Target, excinuclease ABC subunit C from Roseivirga (possibly a single domain of it): MAYGGSVYILTNKNKTTLYTGVTSDLGARLRQHRNKAFPNSFTARYNLTVLVYMEHFSSIEEAIQREKAIKAKTRANKEKLIDSVNPNWDDLANEVLNW

Starting antibody Fv: VH: QVQLVQSGSELKKPGASVKVSCKASGYSFRKYPINWVRQAPGQGLEWMGWITAFLVRPTYAQGFTGRFVFSLDTSVSTAYLQISSLKAEDTAVYYCARAMQPGFSVTGGGGPFDVWGQGTTVTVSS VL: DIQMTQSPSTLSASVGDRVTITCRASQSISNKLAWYQQKPGKAPKLLIYKASSLESGVPSRFSGSGSGTEFTLTISSLQPDDFATYYCQQDYSATWTFGQGTKLEIK

Modelled complex:
């Protein structure tokens, strides 16, 4: 039974813009992003719908700290992180939504 | 009900290979990692590593990076442990166990283990 | 690797006794500690996670406490079904290390 929180990275189709987020429910959050529940948000404005990275923690506090650490990375270091687990930059969203 | 069911005990000679299966049911197999745990006769529990269906890259504990191979067949919700070039010291009970947390993390996704297979005894003797 | 040391290695007790088993981590692991029970010929069974959270179906006579480096499992009144080997495990960082075990014996 899952608990805690997840850190995730979204990008656009062209992979030019990265967004790091944190949530207690990744599936629900991804549905919100796809449905543009917040149409003026950064992710809606830049069409950031491609999930390229995710990481789960047993507490939301750990996930928040990890989010901060990832946000502090340079673009190059965020790409190294994504490459380490998802070298093809496949969209992981459909997998998560089918869990 | 959530369960892991392992294949039956194996009697092998040194140098042979064995493949232990671990079939999952009652939950979303792809979401949670499968961990392998060894217990030699009269000894404690030893974590061997884990594999997640989502990220196709198993992690092996130190000491298990050679002859031990984890794999999955997600179409039948089954994890496998293959041991090649069996040695007498490989005699043990091998357990599969499900991590309670989702296993899509490079920094987490291990324990605790809330569901265990019944164990598979592998005996290696001349 | 984080080392997990249990004490005692073997404990003799009688039905009805209060029993305490300890687990020490070589570095702080916050509350990321689980306890398992294993009977001969059987798979381990999760008892406690997050140091003190009781797994579903585990009798209330089992309890866990501690944080940081020192943790305890307590059985408030031993029952015949409780004679087994107990393991702690840290889930703070990869290698998910187990303690060496504590065998709880009759008498």
């Amino acid at each position: 039974m899952a608990y805690g929180g997840s850190v995730y990275i979204l990008t656009n189709k062209n992979k030019t813009t990265l967004y790091t987020g944190v949530t207690s429910d990744l599936g629900a959050r991804l549905r919100q992003h796809r449905n543009k529940a917040f149409p003026n948000s950064f992710t809606a404005r830049y069409n950031l719908t491609v999930l390229v990275y995710m990481e789960h923690f047993s507490s939301i506090e750990e996930a928040i700290q990890r989010e901060k650490a990832i946000k502090a990375k340079t673009r190059a270091n965020k790409e190294k992180l994504i490459d380490s687990v998802n070298p093809n930059w496949d969209d992981l969203a459909n997998e998560v939504l089918n869990w | 009900q959530v369960q892991l069911v392992q294949s039956g005990s194996e009697l092998k000679k040194p140098g042979a290979s064995v493949k232990v299966s671990c079939k999952a049911s009652g939950y979303s197999f792809r979401k949670y990692p499968i961990n392998w745990v060894r217990q030699a006769p009269g000894q404690g529990l030893e974590w061997m590593g884990w594999i997640t269906a989502f990220l196709v890259r198993p992690t092996y504990a130190q000491g298990f990076t050679g002859r031990f191979v984890f794999s999955l067949d997600t179409s039948v919700s089954t994890a496998y442990l293959q041991i090649s070039s069996l040695k007498a010291e490989d005699t043990a009970v091998y357990y599969c166990a499900r991590a309670m947390q989702p296993g899509f993390s490079v920094t987490g996704g291990g324990g605790p283990f809330d569901v265990w297979g019944q164990g598979t005894t592998v005996t290696v003797s001349s | 690797d984080i080392q997990m040391t249990q004490s005692p290695s073997t404990l003799s007790a009688s039905v009805g006794d209060r029993v305490t088993i300890t687990c020490r981590a070589s570095q702080s692991i916050s509350n990321k500690l689980a306890w398992y029970q294993q009977k001969p010929g059987k798979a381990p069974k999760l008892l406690i996670y997050k140091a003190s959270s009781l797994e579903s179906g585990v009798p209330s006579r089992f309890s866990g406490s501690g944080s940081g480096t020192e943790f305890t499992l307590t059985i408030s009144s031993l029952q015949p079904d409780d004679f087994a080997t107990y393991y702690c495990q840290q889930d703070y960082s990869a290698t998910w290390t187990f303690g060496q075990g504590t065998k709880l014996e009759i008498k």

The site centred on a target strand running through Met54, Glu55 and His56, where CDR-H3 lay. Around it, the antibody met Ala2, Tyr3, Ser58 and Trp99 in loops, and Glu62 and Glu95 in helices. Antibody residues carry H: or L: for the heavy or light chain and are numbered sequentially along each; unprefixed residues belong to the target.

All structures and outcomes here were computed, and none was confirmed by experiment.

## Candidate 1: H:p.Pro102Leu

H:Pro102 in CDR-H3 rested against Ala2 and His56. Leucine here was predicted to destabilize the complex severely relative to the starting design. No reliable pose emerged, but proline's compact, rigid ring may have helped shape the loop.

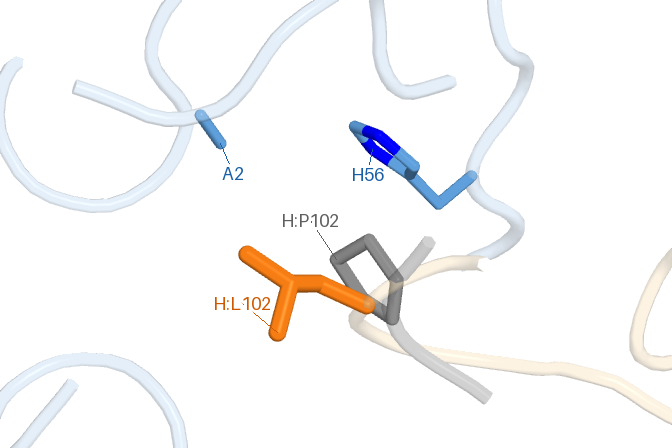
H:p.Pro102Leu, with the old side chain in gray, the new one in orange, and target residues Ala2 and His56 in blue. Each close-up shows one of several predicted models, with close polar atoms joined by dashes; a bond that most other predictions lack is treated as absent in the text.

## Candidate 2: H:p.Tyr32Phe + H:p.Pro102Val

H:Tyr32 in CDR-H1 grazed Met1 and Ala2, while H:Pro102 touched Ala2 and His56. The pair was expected to reduce affinity, and its placement was uncertain. Losing the proline ring was again a plausible cause, though the missing tyrosine hydroxyl could also have mattered.

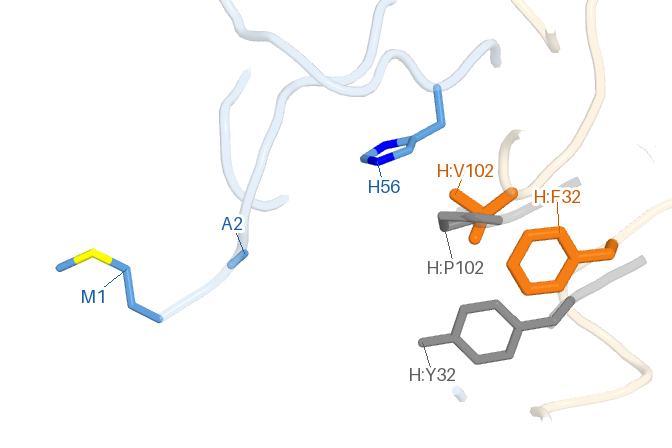
H:p.Tyr32Phe + H:p.Pro102Val beside Met1, Ala2 and His56.

## Candidate 3: H:p.Gln101Glu + H:p.Pro102Glu

These CDR-H3 neighbours shared His56, with H:Gln101 also touching Ser58 and H:Pro102 touching Ala2. The double glutamate was a far poorer predicted binder. Its contacts could not be assigned; besides removing the proline, it may have brought unwelcome negative charge to a site with several glutamates.

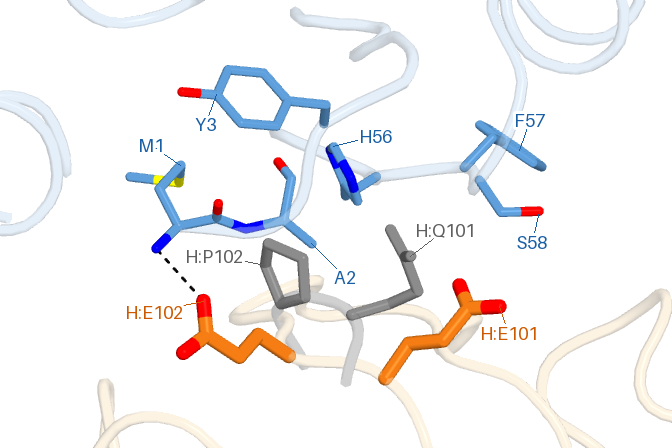
H:p.Gln101Glu + H:p.Pro102Glu near Ala2, Tyr3, His56 and Ser58.

## Candidate 4: H:p.Lys31Tyr + H:p.Gln101Phe

Aromatic rings replaced H:Lys31 in CDR-H1, which lay against Trp99, and H:Gln101, which met His56 and Ser58. The modelled interaction became much weaker. The rings may have been too bulky, although no dependable pose was available to show it.

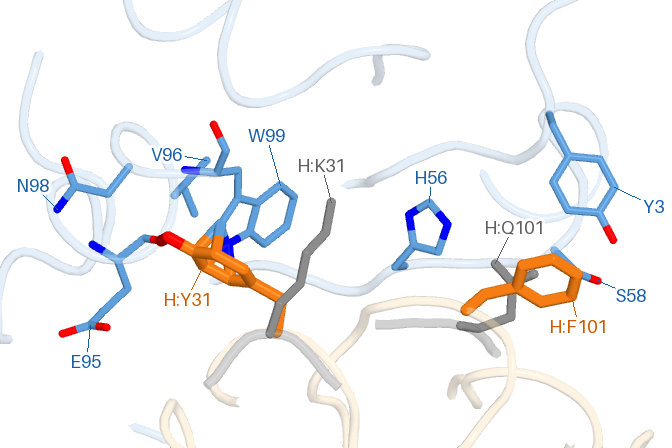
H:p.Lys31Tyr + H:p.Gln101Phe with Tyr3, His56, Ser58 and Trp99.

## Candidate 5: H:p.Val106Ala + L:p.Lys50Arg

H:Val106 in CDR-H3 contacted Glu55, and L:Lys50 in CDR-L2 leaned on Tyr3. Changing both was predicted to impair binding and left the pose unresolved. Alanine may have offered too little surface, or arginine may have fitted Tyr3 less well.

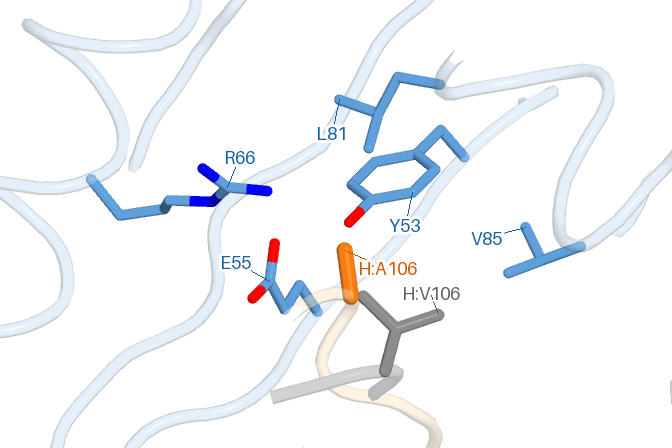
H:p.Val106Ala among Tyr53, Glu55, Arg66, Leu81 and Val85.

## Candidate 6: L:p.Asn31Asp + L:p.Trp96Ser

Neither L:Asn31 in CDR-L1 nor L:Trp96 in CDR-L3 touched the target consistently. Together, the mutations were predicted to stabilize the complex, and both were carried forward in the best design so far.

The new residues made no steady contact either, but H:Phe104 in CDR-H3 gained packing against Ser6 and Leu26. This suggested an indirect effect on how that loop sat, from either mutation or both.

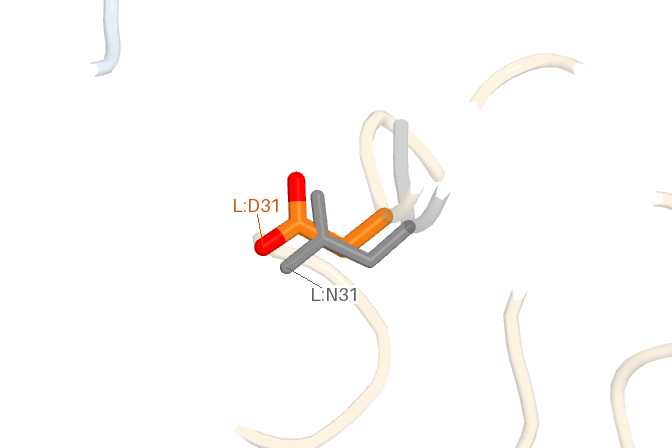
L:p.Asn31Asp, with no target residue close enough to draw.

## Candidate 7: H:p.Tyr32Ser

In the best design so far, H:Tyr32 only brushed Ala2. Serine was expected to reduce affinity sharply and gave no trustworthy pose. So light a contact hardly explained the loss; perhaps the ring supported the neighbouring antibody loops.

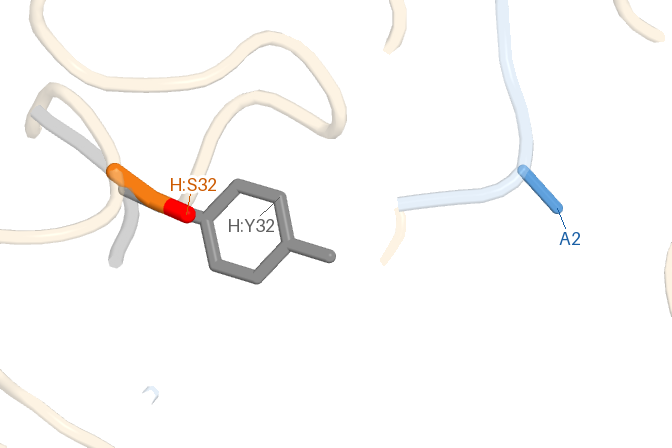
H:p.Tyr32Ser next to Ala2.

## Candidate 8: H:p.Arg30Ile

H:Arg30 in CDR-H1 formed a salt bridge with Glu95. With isoleucine, the modelled interaction weakened greatly. The pose was uncertain, but a short, uncharged side chain could not have kept that bridge, a likely reason for the loss.

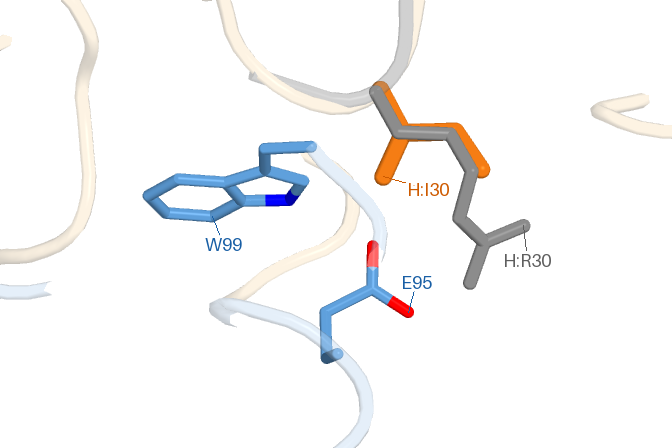
H:p.Arg30Ile laid onto the earlier design's pose, near Glu95 and Trp99.

## Candidate 9: H:p.Gly110Asn

H:Gly110 in CDR-H3 had no lasting target contact. Asparagine made a better predicted binder and was kept.

H:Asn110 also stayed off the target, but contacts shifted elsewhere. H:Gln101 gained a hydrogen bond to the Tyr3 backbone and left Ser58, while H:Pro102 traded His56 for Trp99. In CDR-H2, H:Val56 reached Pro87 and H:Phe54 lost Leu92. Replacing a flexible glycine may have favored a different loop shape.

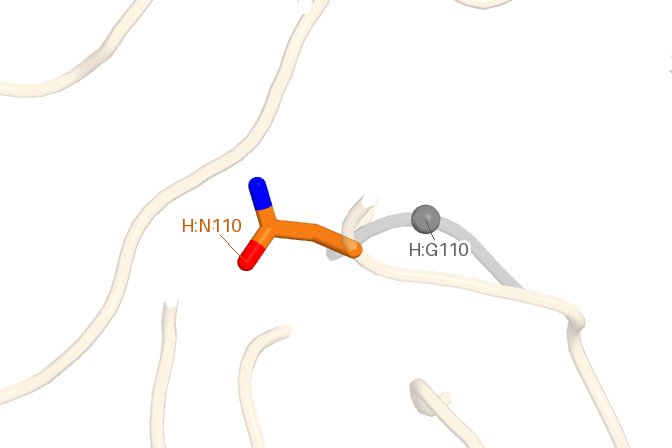
H:p.Gly110Asn, with no target residue within drawing range.

## Candidate 10: L:p.Lys32Tyr

L:Lys32 in CDR-L1 hydrogen-bonded to Ser58 and formed a salt bridge with Glu62. Tyrosine was predicted to impair binding severely. It packed against the same residues but made neither polar interaction, suggesting that this spot needed lysine's charged tip.

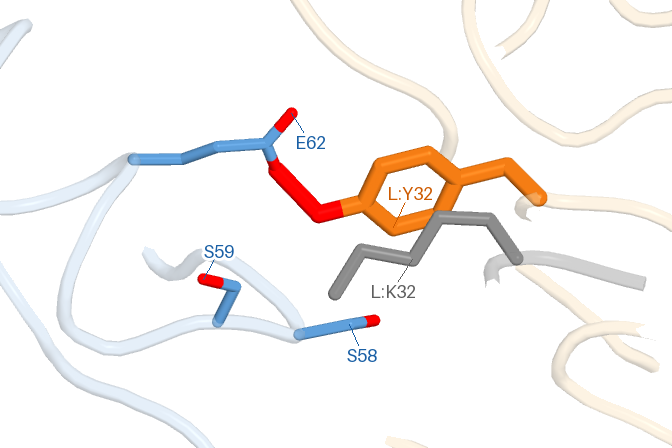
L:p.Lys32Tyr facing Ser58, Ser59 and Glu62.

## Candidate 11: H:p.Gln101Phe + H:p.Phe104Leu

H:Gln101 hydrogen-bonded to His56 and the Tyr3 backbone; H:Phe104 lay on Met54 and shared a backbone hydrogen bond with His56. This candidate was a much poorer predicted binder.

H:Phe101 touched Tyr3 and Ser58 without hydrogen bonds, and H:Leu104 kept its backbone bond but met Val85 instead of Met54. Among other shifts, H:Ser105 lost its bond to Glu55. Lost polar contacts probably contributed, though neither mutation was tested alone.

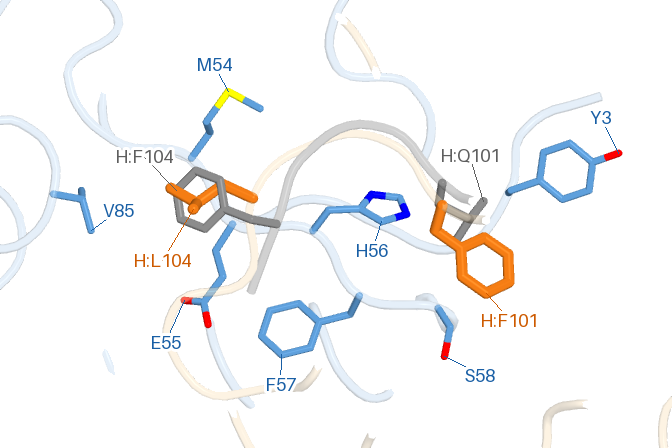
H:p.Gln101Phe + H:p.Phe104Leu with Tyr3, Met54, His56, Ser58 and Val85.

## Candidate 12: H:p.Ser105Ile

H:Ser105 in CDR-H3 hydrogen-bonded to Glu55 and sat against Phe57. Isoleucine was predicted to destabilize the complex. It merely skimmed His56, and the surrounding contacts rearranged, costing H:Gln101 its bond to the Tyr3 backbone. Serine's small size and hydroxyl apparently suited this spot.

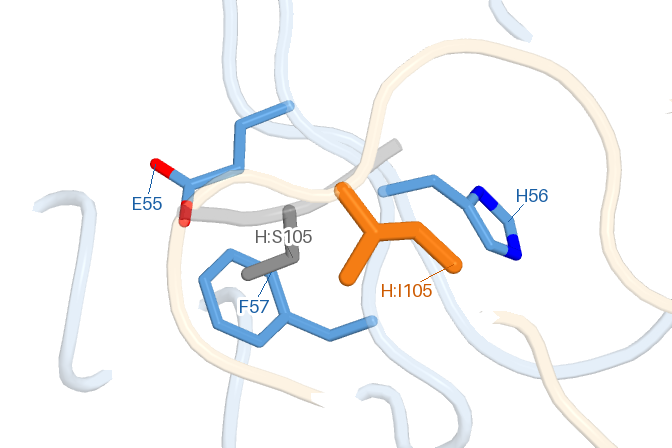
H:p.Ser105Ile alongside Glu55, His56 and Phe57.

## Candidate 13: H:p.Phe54Arg + H:p.Ser105Thr

H:Phe54 pressed against Glu95 and Trp99, while H:Ser105 engaged Glu55 and Phe57. A large drop in affinity was expected from this pair.

H:Arg54 touched Met54 and Glu95 but not Trp99. H:Thr105 met Glu55 and Phe57 without a hydrogen bond, despite its hydroxyl, and H:Gln101 lost its bonds to Tyr3 and His56. Lost aromatic packing, a crowded CDR-H3 or both could have been responsible.

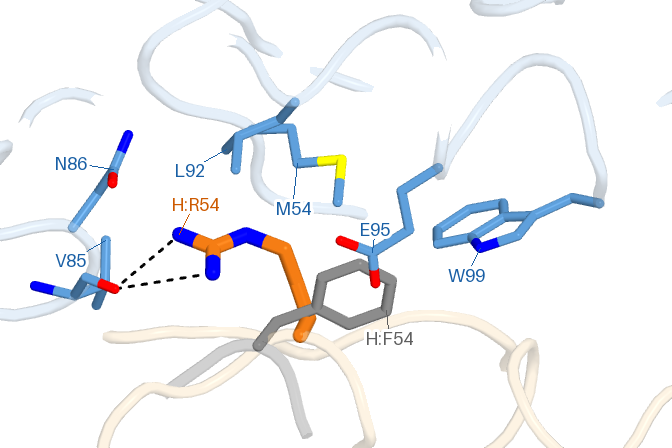
H:p.Phe54Arg near Met54, Leu92, Glu95 and Trp99.

## Candidate 14: H:p.Val56Leu + H:p.Thr107Gln

H:Val56 rested on Pro87, and H:Thr107 in CDR-H3 lightly touched Glu55, Phe57 and Arg66. The modelled interaction got far weaker.

H:Leu56 retained Pro87, while H:Gln107 packed against Arg66 and bonded to Glu55 through its own backbone. These local contacts did not explain the result, though H:Gln101 again lost its hydrogen bond to Tyr3.

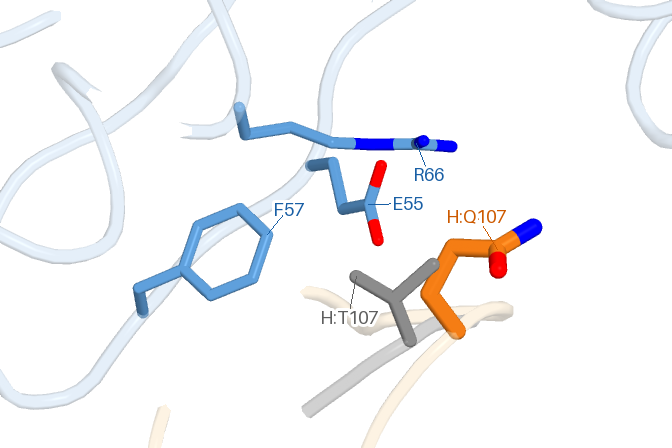
H:p.Thr107Gln beside Glu55, Phe57 and Arg66.

## Candidate 15: H:p.Thr52Ile + H:p.Val106Ile

H:Thr52 in CDR-H2 had no consistent target contact, and the H:Val106 backbone hydrogen-bonded to Glu55. The two isoleucines were expected to enhance affinity and joined the best design so far.

Contacts at both positions were unchanged. In CDR-H2, however, H:Phe54 regained Leu92, and H:Arg57 bonded to the Ser84 backbone and packed against Val85, while H:Val56 left Pro87. Extra hydrophobic bulk may have repositioned the loops, but neither mutation could be credited alone.

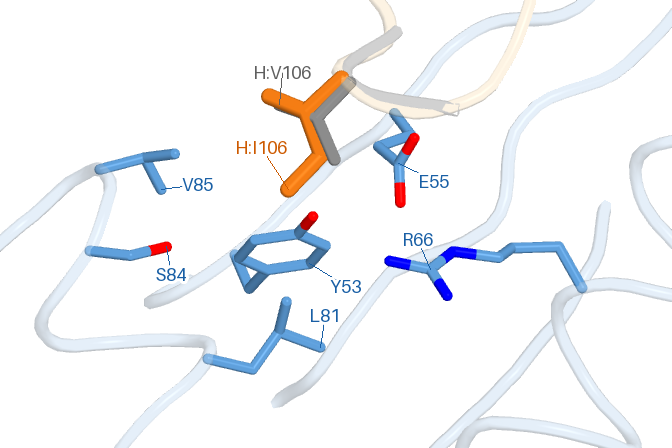
H:p.Val106Ile among Tyr53, Glu55, Arg66, Leu81, Ser84 and Val85.

## Candidate 16: H:p.Phe104Asp + L:p.Tyr92Phe

H:Phe104 now lay against Met54 and Val85, while L:Tyr92 in CDR-L3 made no steady contact. These mutations were predicted to destabilize the complex greatly.

H:Asp104 preserved the backbone bond with His56 but lost the packing, and CDR-H2 gave up its recent gains. A carboxylate was probably a poor match for this hydrophobic patch, although the light-chain mutation may have contributed.

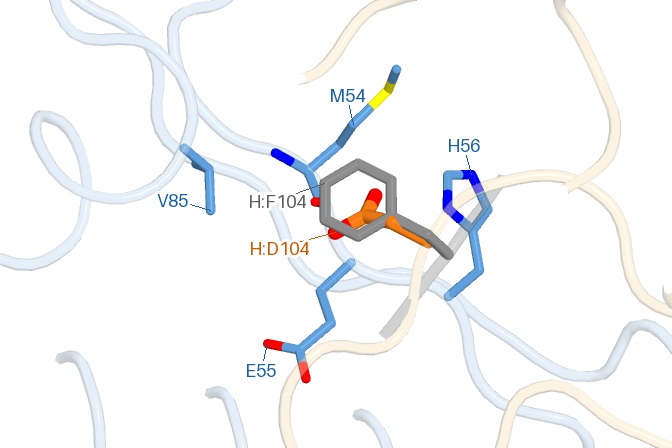
H:p.Phe104Asp with Met54, Glu55, His56 and Val85.

## Candidate 17: H:p.Arg30Tyr + H:p.Arg57Asn

H:Arg30 held its salt bridge to Glu95, and H:Arg57 reached Ser84 and Val85. Replacing both gave a poorer predicted binder.

H:Tyr30 kept only packing against Glu95, H:Asn57 had no stable contact, and H:Phe54 lost Leu92 and Trp99. Charge at the first position and reach at the second were plausibly what went missing.

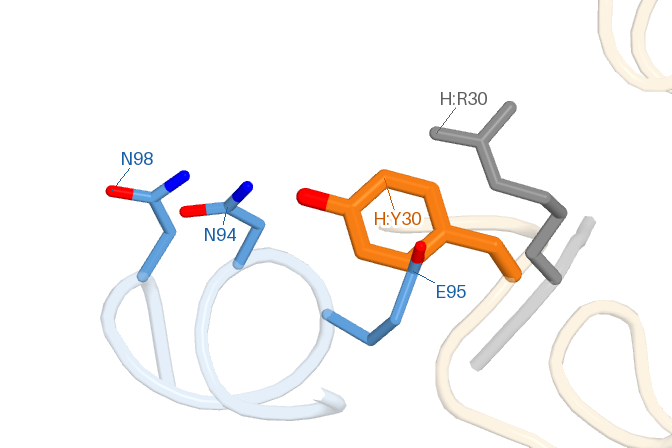
H:p.Arg30Tyr near Asn94, Glu95 and Asn98.

## Candidate 18: H:p.Phe54Ser + L:p.Lys50Asn

H:Phe54 contacted Leu92, Glu95 and Trp99, and L:Lys50 lay against Tyr3. The smaller side chains were predicted to impair binding.

H:Ser54 retained only Glu95, L:Asn50 just grazed Ser58, and H:Gln101 also lost hold of Tyr3. Reduced packing around the target's aromatic residues was a likely cause, with each mutation's share unknown.

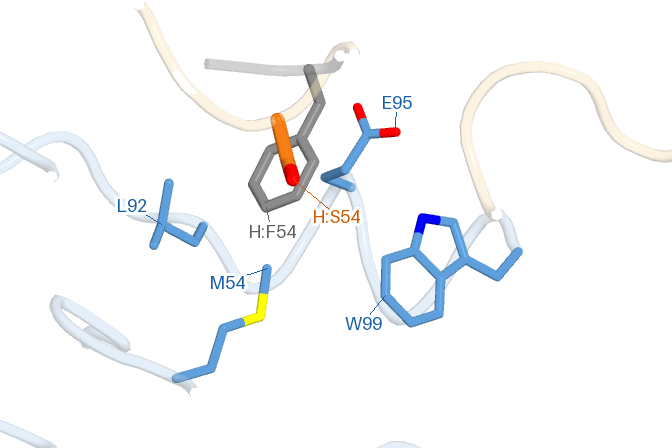
H:p.Phe54Ser beside Met54, Leu92, Glu95 and Trp99.

## The final design

Candidate 15 was the best overall, and a far better predicted binder than the start. It carried H:p.Thr52Ile + H:p.Val106Ile + H:p.Gly110Asn + L:p.Asn31Asp + L:p.Trp96Ser.

Final sequence: VH: QVQLVQSGSELKKPGASVKVSCKASGYSFRKYPINWVRQAPGQGLEWMGWIIAFLVRPTYAQGFTGRFVFSLDTSVSTAYLQISSLKAEDTAVYYCARAMQPGFSITGGNGPFDVWGQGTTVTVSS VL: DIQMTQSPSTLSASVGDRVTITCRASQSISDKLAWYQQKPGKAPKLLIYKASSLESGVPSRFSGSGSGTEFTLTISSLQPDDFATYYCQQDYSATSTFGQGTKLEIK

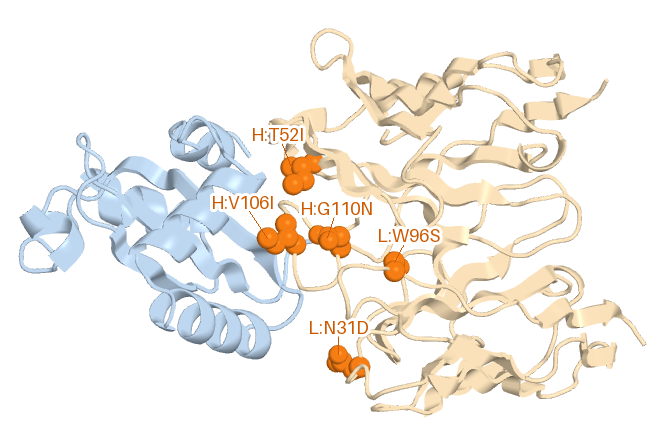
The final complex, with the target in pale blue, the antibody in pale orange, and side chains that differ from the start as orange spheres.

## What this target wants

The predictions favored a CDR-H3 fitted closely to the target strand. That meant glutamine at H:101 for hydrogen bonds to Tyr3 and His56, proline at H:102, a hydrophobic ring at H:104 against Met54 and Val85, and a small hydroxyl-bearing serine at H:105 for Glu55. Backbone hydrogen bonds from H:Phe104, H:Ile106 and H:Thr107 completed the fit.

Around that core, they favored positive side chains at H:30 and L:32, opposite Glu95 and Glu62. An aromatic residue at H:54 appeared to suit Leu92 and Trp99, as long side chains at L:50 and H:57 suited Tyr3 and Ser84, respectively. Support for these last three positions, and for H:101 and H:104, came only from paired mutations.

The changes to avoid, by these predictions, were removing the salt bridges, putting acids into the CDR-H3 contact positions, trading hydrogen bonds for bulk, and shrinking H:Tyr32. Every predicted gain came from side chains with little direct target contact, which suggested preserving the main contact residues and varying those that may position them.